Designing a minibinder for a PepSY domain-containing protein from Nonomuraea

The target, possibly one domain of this PepSY domain-containing protein: MDAVKGSKVLSVQSNNGGRLWEVQLAGPDGTERLLEVDDLGRVSGVRVKDTGQGEKARVLGISKDARLSFDDAAAKVSSVVPEGRITHMSLDRYGDDALVWDADVLTSEGVWRGVKVDARSGAVTKNG

The starting binder, 64 residues long: SFKLTPLEAVEVMRPVLKANGIKPTAGQLNELLPKYAKAVEESGRELTDEEIKALFAEVLAASQ

Here is the predicted structure of the unmutated complex.
């Protein structure tokens, strides 16, 4: 994926039946960008999110604190749901201040599974 | 008639639910999908935002 230099993936989400992807990036200053990526990996659109300094600081904090990258987390999700497709995965803090990659996975049988990967420890919880 | 894959159906519903502050769990998606599919089949068209929200409200009520 052609990310903006120094950027980290915060989330991906499928569109167009999985043929188009919205990728959210956090830049080194906390600026968020939304990329449209096709199924050949080409970037077909880029949009900068207009956010305040509080949101930029929040984004920098989660980016800095995450030990597992998107790719690290996706590998763990695939290991626990091997016949599933990740349709959405995002990095954020949840209820108890856990920093988590939260994945929505669609199995080949049409069943949705939730998978959380602790972004620091790599511990996996299935919720689906 | 309209035919949506499970993935396409969720892709349609996600932005509507998100605009209303809702991030459904995978379990809620599993309950929502057959309701959505039935409603689309019966109406022959995509559902409105209000219809999608009403289906999600049914899912919440059933979990009481």
């Amino acid at each position: 994926m052609d990310a903006v230099k120094g950027s980290k993936v915060l989330s991906v989400q499928s569109n167009n039946g999985g043929r188009l992807w919205e990728v959210q990036l956090a830049g080194p200053d906390g600026t968020e960008r939304l990329l449209e990526v096709d199924d050949l990996g080409r970037v077909s659109g880029v949009r900068v999110k207009d956010t305040g300094q509080g949101e930029k600081a929040r984004v920098l904090g989660i980016s800095k604190d995450a030990r597992l990258s998107f790719d690290d987390a996706a590998a763990k999700v695939s290991s626990v749901v091997p016949e599933g497709r990740i349709t959405h995965m995002s990095l954020d803090r949840y209820g108890d201040d856990a920093l988590v990659w939260d994945a929505d996975v669609l199995t080949s049988e049409g069943v949705w599974r939730g998978v959380k990967v602790d972004a620091r420890s790599g511990a996996v919880t299935k919720n689906g | 008639s309209f035919k949506l894959t499970p993935l396409e159906a969720v892709e349609v519903m996600r932005p509507v639910l998100k605009a209303n502050g809702i991030k459904p769990t995978a379990g809620q998606l599993n309950e929502l999908l057959p309701k959505y599919a039935k409603a689309v089949e019966e109406s022959g068209r995509e559902l409105t935002d209000e219809e999608i929200k009403a289906l999600f409200a049914e899912v919440l009520a059933a979990s009481q």

The site lay mostly on the target's strands, with an adjoining loop from N16 to G18. The large aromatic side chain of target W112 met binder V10 from helix 1 and binder A26, L29 and N30 from helix 2. Nearby was a more polar surface, including target Q13, S14, N15, T87 and D104, which faced binder E11 and R14. All structures and changes in binding described here came from computer predictions, not from experiments.

Each variant was made from the best design so far, called the template, and compared with it. The first edit was R to Q at position 14, and the variant was expected to be a weaker binder. Binder R14 had rested against target Q13, hydrogen bonded to T87 and formed a salt bridge with D104. Glutamine hydrogen bonded to target Q13 and D104, and binder P6 gained contact with target W112. A neutral amide cannot form a salt bridge, however, and that loss, along with the bond to T87, may explain the result.

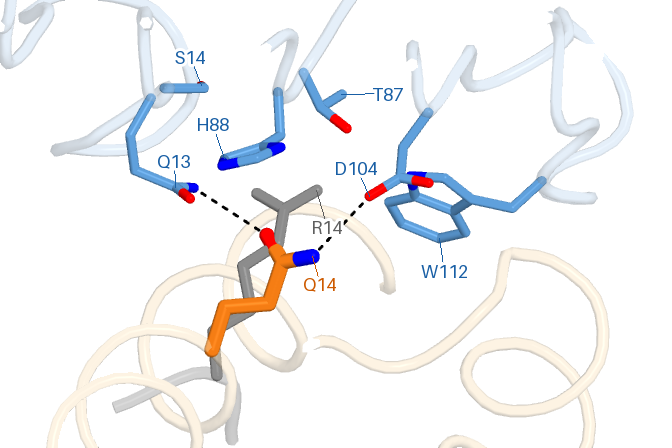
R to Q at position 14 near target Q13, T87 and D104, with the old side chain gray, the new one orange and target residues blue. Throughout, dashed lines are the polar contacts of just the one model drawn; the description keeps to bonds found in a majority of the models.

Combining E to F at position 11 with L to F at position 33 gave what was expected to be a much weaker binder. It could not be placed reliably on the target. Binder E11 had hydrogen bonded to target S14 and to the backbone from N15 to G18, while binder L33, in helix 2, only grazed target W112. A carboxylate suits a loop that offers backbone NH groups, and a phenyl ring cannot replace it there, but the effects of the two edits could not be separated.

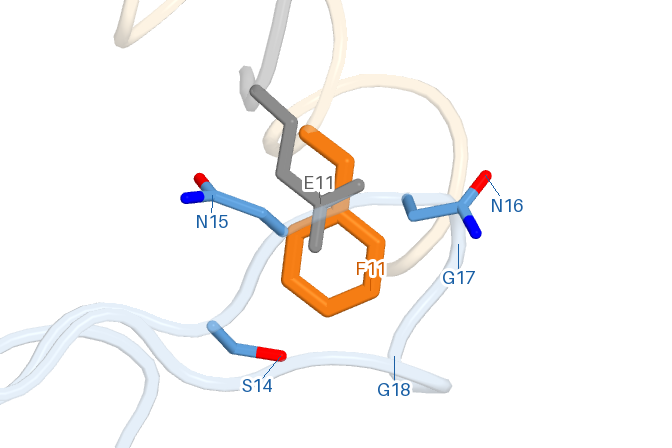
E to F at position 11, beside target S14 through G18.

The next variant paired L to Y at position 29 with L to F at position 33, and it too was expected to be a far weaker binder. Binder L29 had lain against target W112, with L33 at the fringe of that contact. Two larger rings might have been hard to accommodate, but there was no trustworthy complex in which to check.

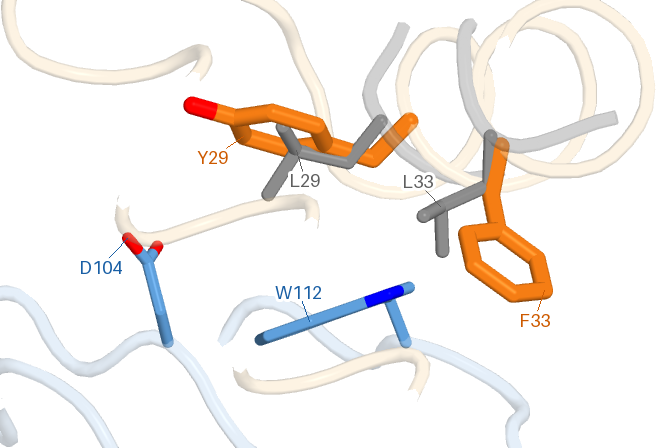
L to Y at position 29 and L to F at position 33, with target D104 and W112.

With R to V at position 14, the prediction was for a weaker binder. The short valine only brushed target Q13 and kept neither the hydrogen bond to T87 nor the salt bridge with D104. Taken with the glutamine result, this suggested that arginine's reach and charge were useful on this template.

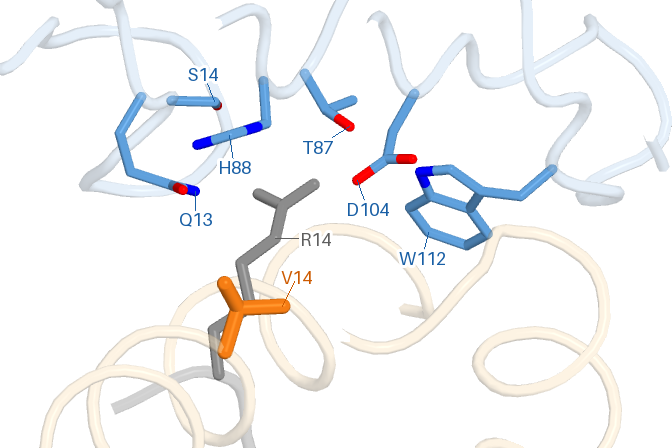
R to V at position 14, facing target Q13, T87 and D104.

Three edits then came together: V to E at position 10, L to Y at position 29 and L to F at position 33. Expected binding was about unchanged. Binder E10 and Y29 lay against target W112 as their predecessors had, and F33 made no lasting contact. Binder R14 gained hydrogen bonds to target N15 and the S14 backbone, and binder P6 reached target G110. Meanwhile binder E11 lost target S14, and binder L7 lost target T87. Adding E10 thus appeared to offset the cost of the aromatic pair, but the starting design remained the template.

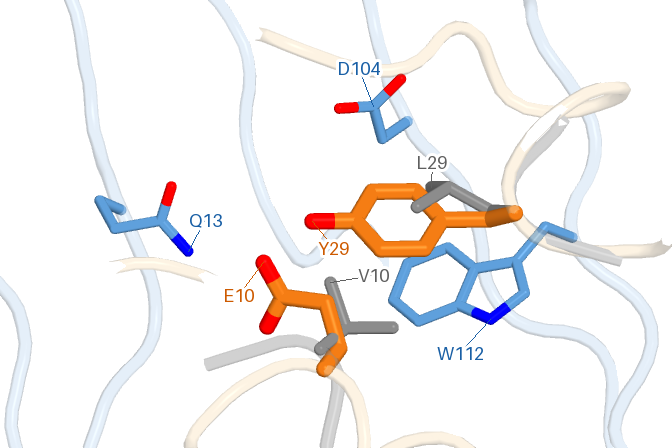
V to E at position 10 and L to Y at position 29, with target Q13, D104 and W112.

Another variant combined Q to K at position 28, L to Y at position 29 and L to F at position 33, all in helix 2. It was expected to be a stronger binder, and all three edits entered the template. Binder Y29 kept the contact with target W112, while F33 had no steady partner on the target, and neither did the old or new residue at position 28. Only K28 distinguished this variant from the poorly performing aromatic pair, so it mattered in that setting, although the contacts did not show why.

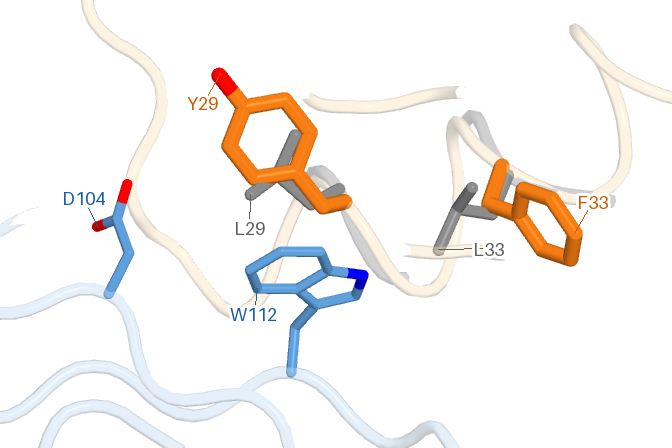
L to Y at position 29 and L to F at position 33, shown with target D104 and W112.

On this new template, Y to F at position 36 was expected to make a much weaker binder. Binder Y36, in helix 2, had no regular contact with the target, yet removing its hydroxyl left the binding arrangement uncertain. The interface offered no explanation.

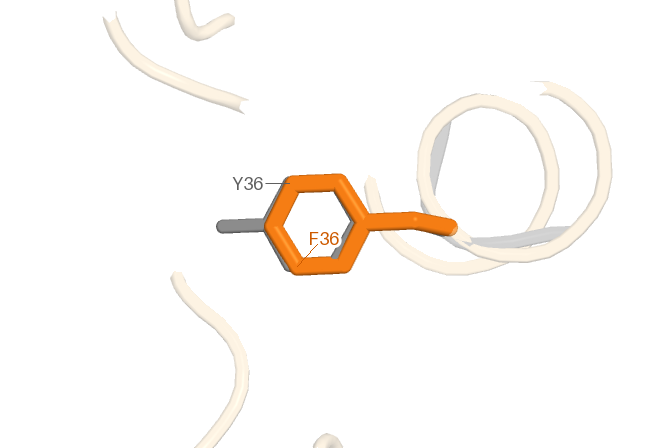
Y to F at position 36, overlaid on the template's pose, with no target residue near enough to draw.

The edits L to F at position 7, R to L at position 14 and A to K at position 26 were made together, and a far weaker binder was predicted. In the template, binder L7 touched target G17 and T87, binder R14 paired with target D104, and binder A26 sat against target D104 and R113. No dependable complex emerged for the variant. Crowding at positions 7 and 26 or loss of the salt bridge could each have contributed.

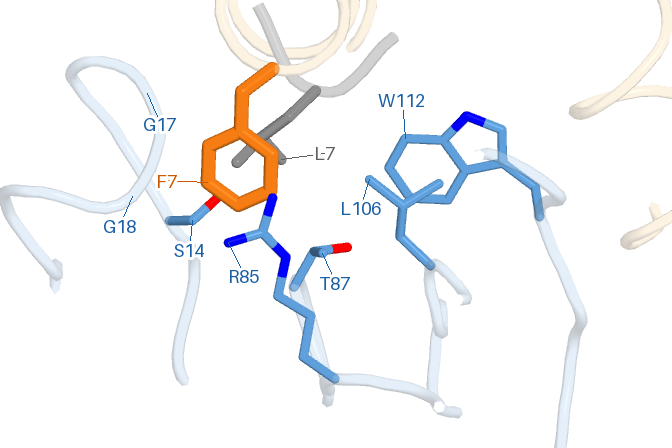
L to F at position 7, overlaid on the template's pose near target G17, R85 and T87.

A variant with E to R at position 11 and G to F at position 27 was likewise expected to be a much weaker binder. Its placement was unresolved. Arginine could not accept the hydrogen bonds that binder E11 took from the target loop, and phenylalanine added bulk where binder G27, in helix 2, had skimmed target W112 and G128. Either edit might have been responsible.

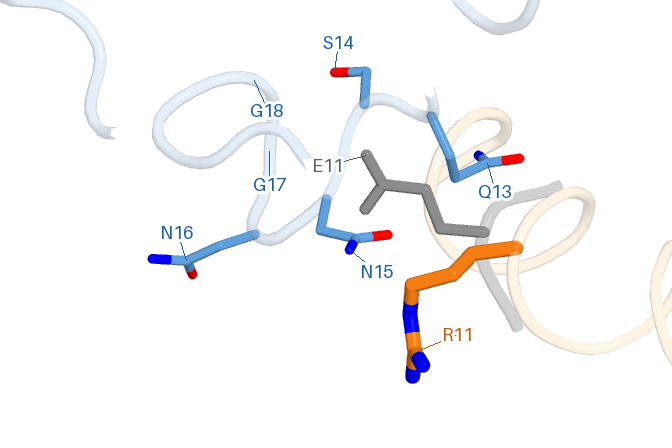
E to R at position 11, beside target Q13 through G18.

Next came A to Q at position 19, G to A at position 27 and Y to F at position 36, which yielded a far weaker predicted binder. Again no convincing complex formed. Neither binder A19, in helix 1, nor Y36 had steadily touched the target, and G27 had done so only lightly. Since the edit at position 36 had been very costly alone, little could be learned about the other two.

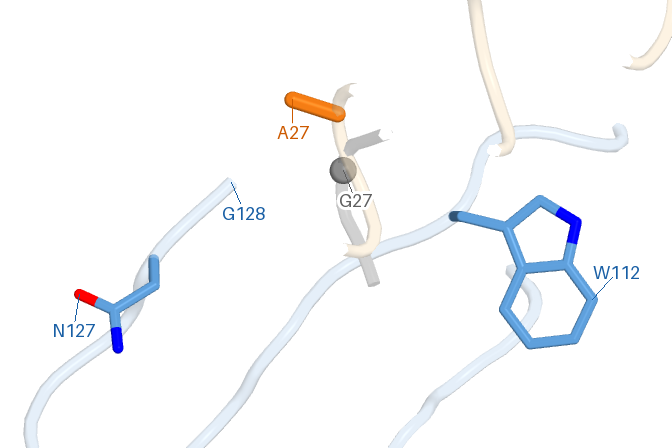
G to A at position 27, near target W112, N127 and G128.

The pair V to E at position 10 and D to E at position 49 was expected to give a stronger binder, and both edits were carried forward. Binder V10 had simply lain against target W112. Glutamate touched both target T87 and W112 and hydrogen bonded to each, as a carboxylate can with a hydroxyl and an indole NH. Binder R14 also gained a hydrogen bond to target Q13. These bonds plausibly outweighed the repulsion between binder E10 and nearby target D104. Position 49, in helix 3, had no persistent target contact before or after, though a contribution from it could not be excluded.

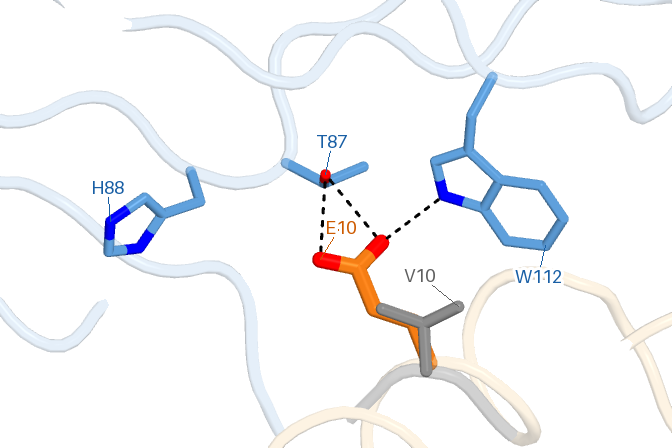
V to E at position 10, with target T87, H88 and W112.

After Y to I at position 29, the design was expected to be a weaker binder. Binder Y29 had spanned target D104 and W112, whereas isoleucine reached only W112. Binder M13 also lost target W112, and binder R14 lost its hydrogen bond to target Q13. New contacts from binder E11 and K23 to target S14 and Y94, respectively, apparently did not make up for the missing ring.

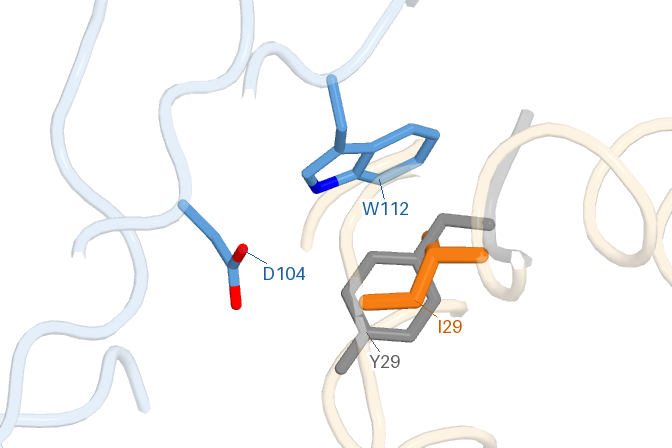
Y to I at position 29, with target D104 and W112.

The edit Y to F at position 36 was then tried on the template carrying E10 and E49. This time a stronger binder was expected, and F36 was kept. It still had no steady target contact. Elsewhere, binder E11 met target S14 and binder K23 met target Y94, while binder L7 left target R85. The same gains had accompanied the unfavorable isoleucine at position 29, so they were not a sufficient explanation. The effect was probably indirect and dependent on the rest of the binder.

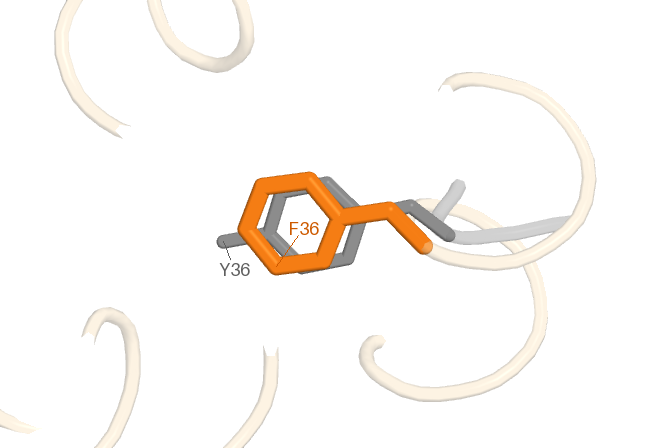
Y to F at position 36, with no target residue close enough to be shown.

Changing E to L at position 10 produced what was expected to be a much weaker binder. Leucine still lay against target T87 and W112 but could hydrogen bond to neither. Binder L7 traded target T87 for R85, and the newly gained contacts with target S14 and Y94 disappeared. Although the edit removed a like charge beside target D104, glutamate's polar bonds seemed to be worth considerably more.

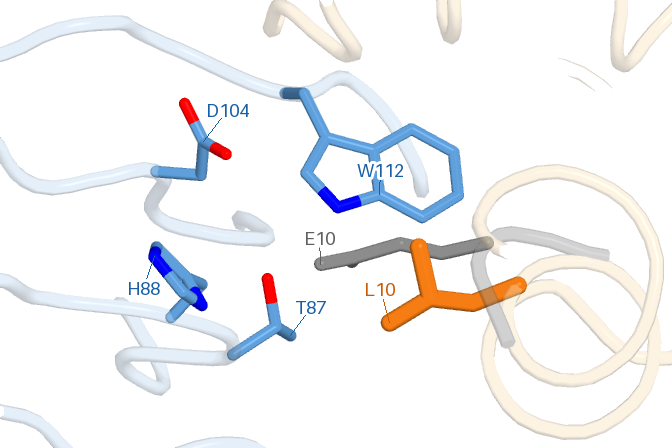
E to L at position 10, among target T87, H88, D104 and W112.

A much weaker binder was also predicted for N to V at position 30. Binder N30 had both touched target W112 and hydrogen bonded to its backbone. Valine preserved the touch but, lacking a side-chain amide, lost the bond. Binder E11 and R14 gained hydrogen bonds to target S14, and the backbone of binder A26 gained one to target D104. That these did not compensate suggested that the bond from N30 was especially useful in positioning helix 2.

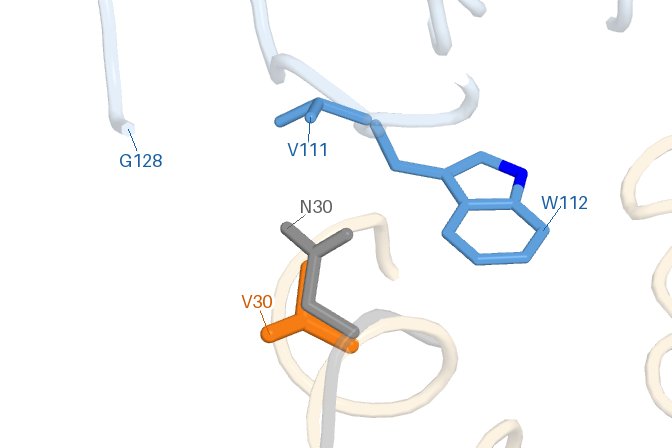
N to V at position 30, beside target V111, W112 and G128.

With E to Y at position 10, Y to L at position 29 and F to Q at position 33, the variant was expected to be a weaker binder. Binder Y10 hydrogen bonded to target T87 and D104 and touched W112 without bonding to it. Binder L29 did not reach target D104, and Q33 lacked the contact that F33 had by then made with target W112. Binder P6 and M13 also lost W112, while binder K23 lost a hydrogen bond to target Y94 and approached the like charge of target K116. Thinner coverage of the tryptophan was a plausible cause, but no single edit could be blamed.

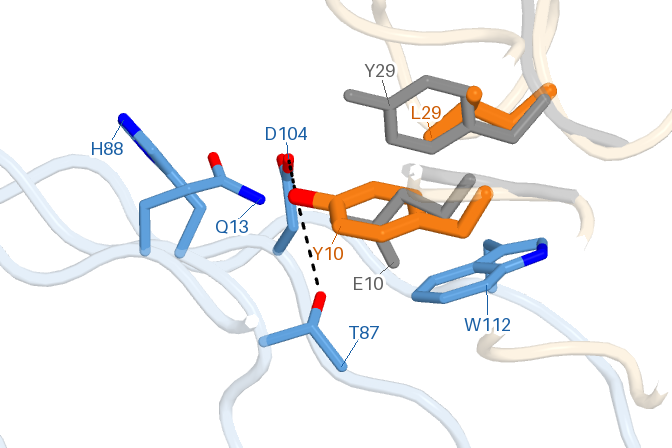
E to Y at position 10 and Y to L at position 29, with target T87, D104 and W112.

The best design overall was therefore the template carrying E10, K28, Y29, F33, F36 and E49. It was expected to be a much stronger binder than the starting design, and its interface was modelled with confidence.

Its sequence: SFKLTPLEAEEVMRPVLKANGIKPTAGKYNELFPKFAKAVEESGRELTEEEIKALFAEVLAASQ

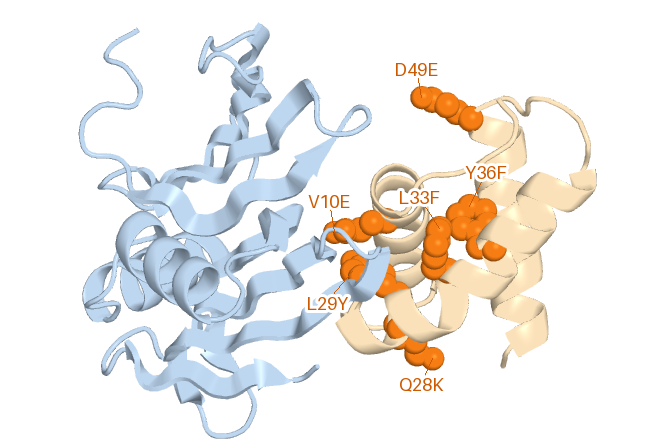
The whole final complex, with the target pale blue, the binder pale orange and side chains that differ from the start as orange spheres.

The predictions favored a binder that surrounded target W112, here with P6, E10, M13, A26, Y29, N30 and F33, and secured that packing with hydrogen bonds. They preferred glutamate at position 10, bonding to target T87 and W112, asparagine at position 30, bonding to the W112 backbone, and tyrosine over isoleucine at position 29. Glutamate at position 11 suited the target loop, though it was only ever replaced alongside other edits. Arginine was preferred at position 14 on the starting design; in the final complex it engaged target Q13 and H88, and the salt bridge was instead between binder K23 and target D102.

The predictions argued against nonpolar replacements for binder E10, R14 and N30 and, less certainly, against replacing E11 or adding bulk at positions 7, 26 and 27. Other preferences depended on context. The binder's Y29 and F33 pair was favored with K28 but not alone, and F36 was favored only once E10 and E49 were present.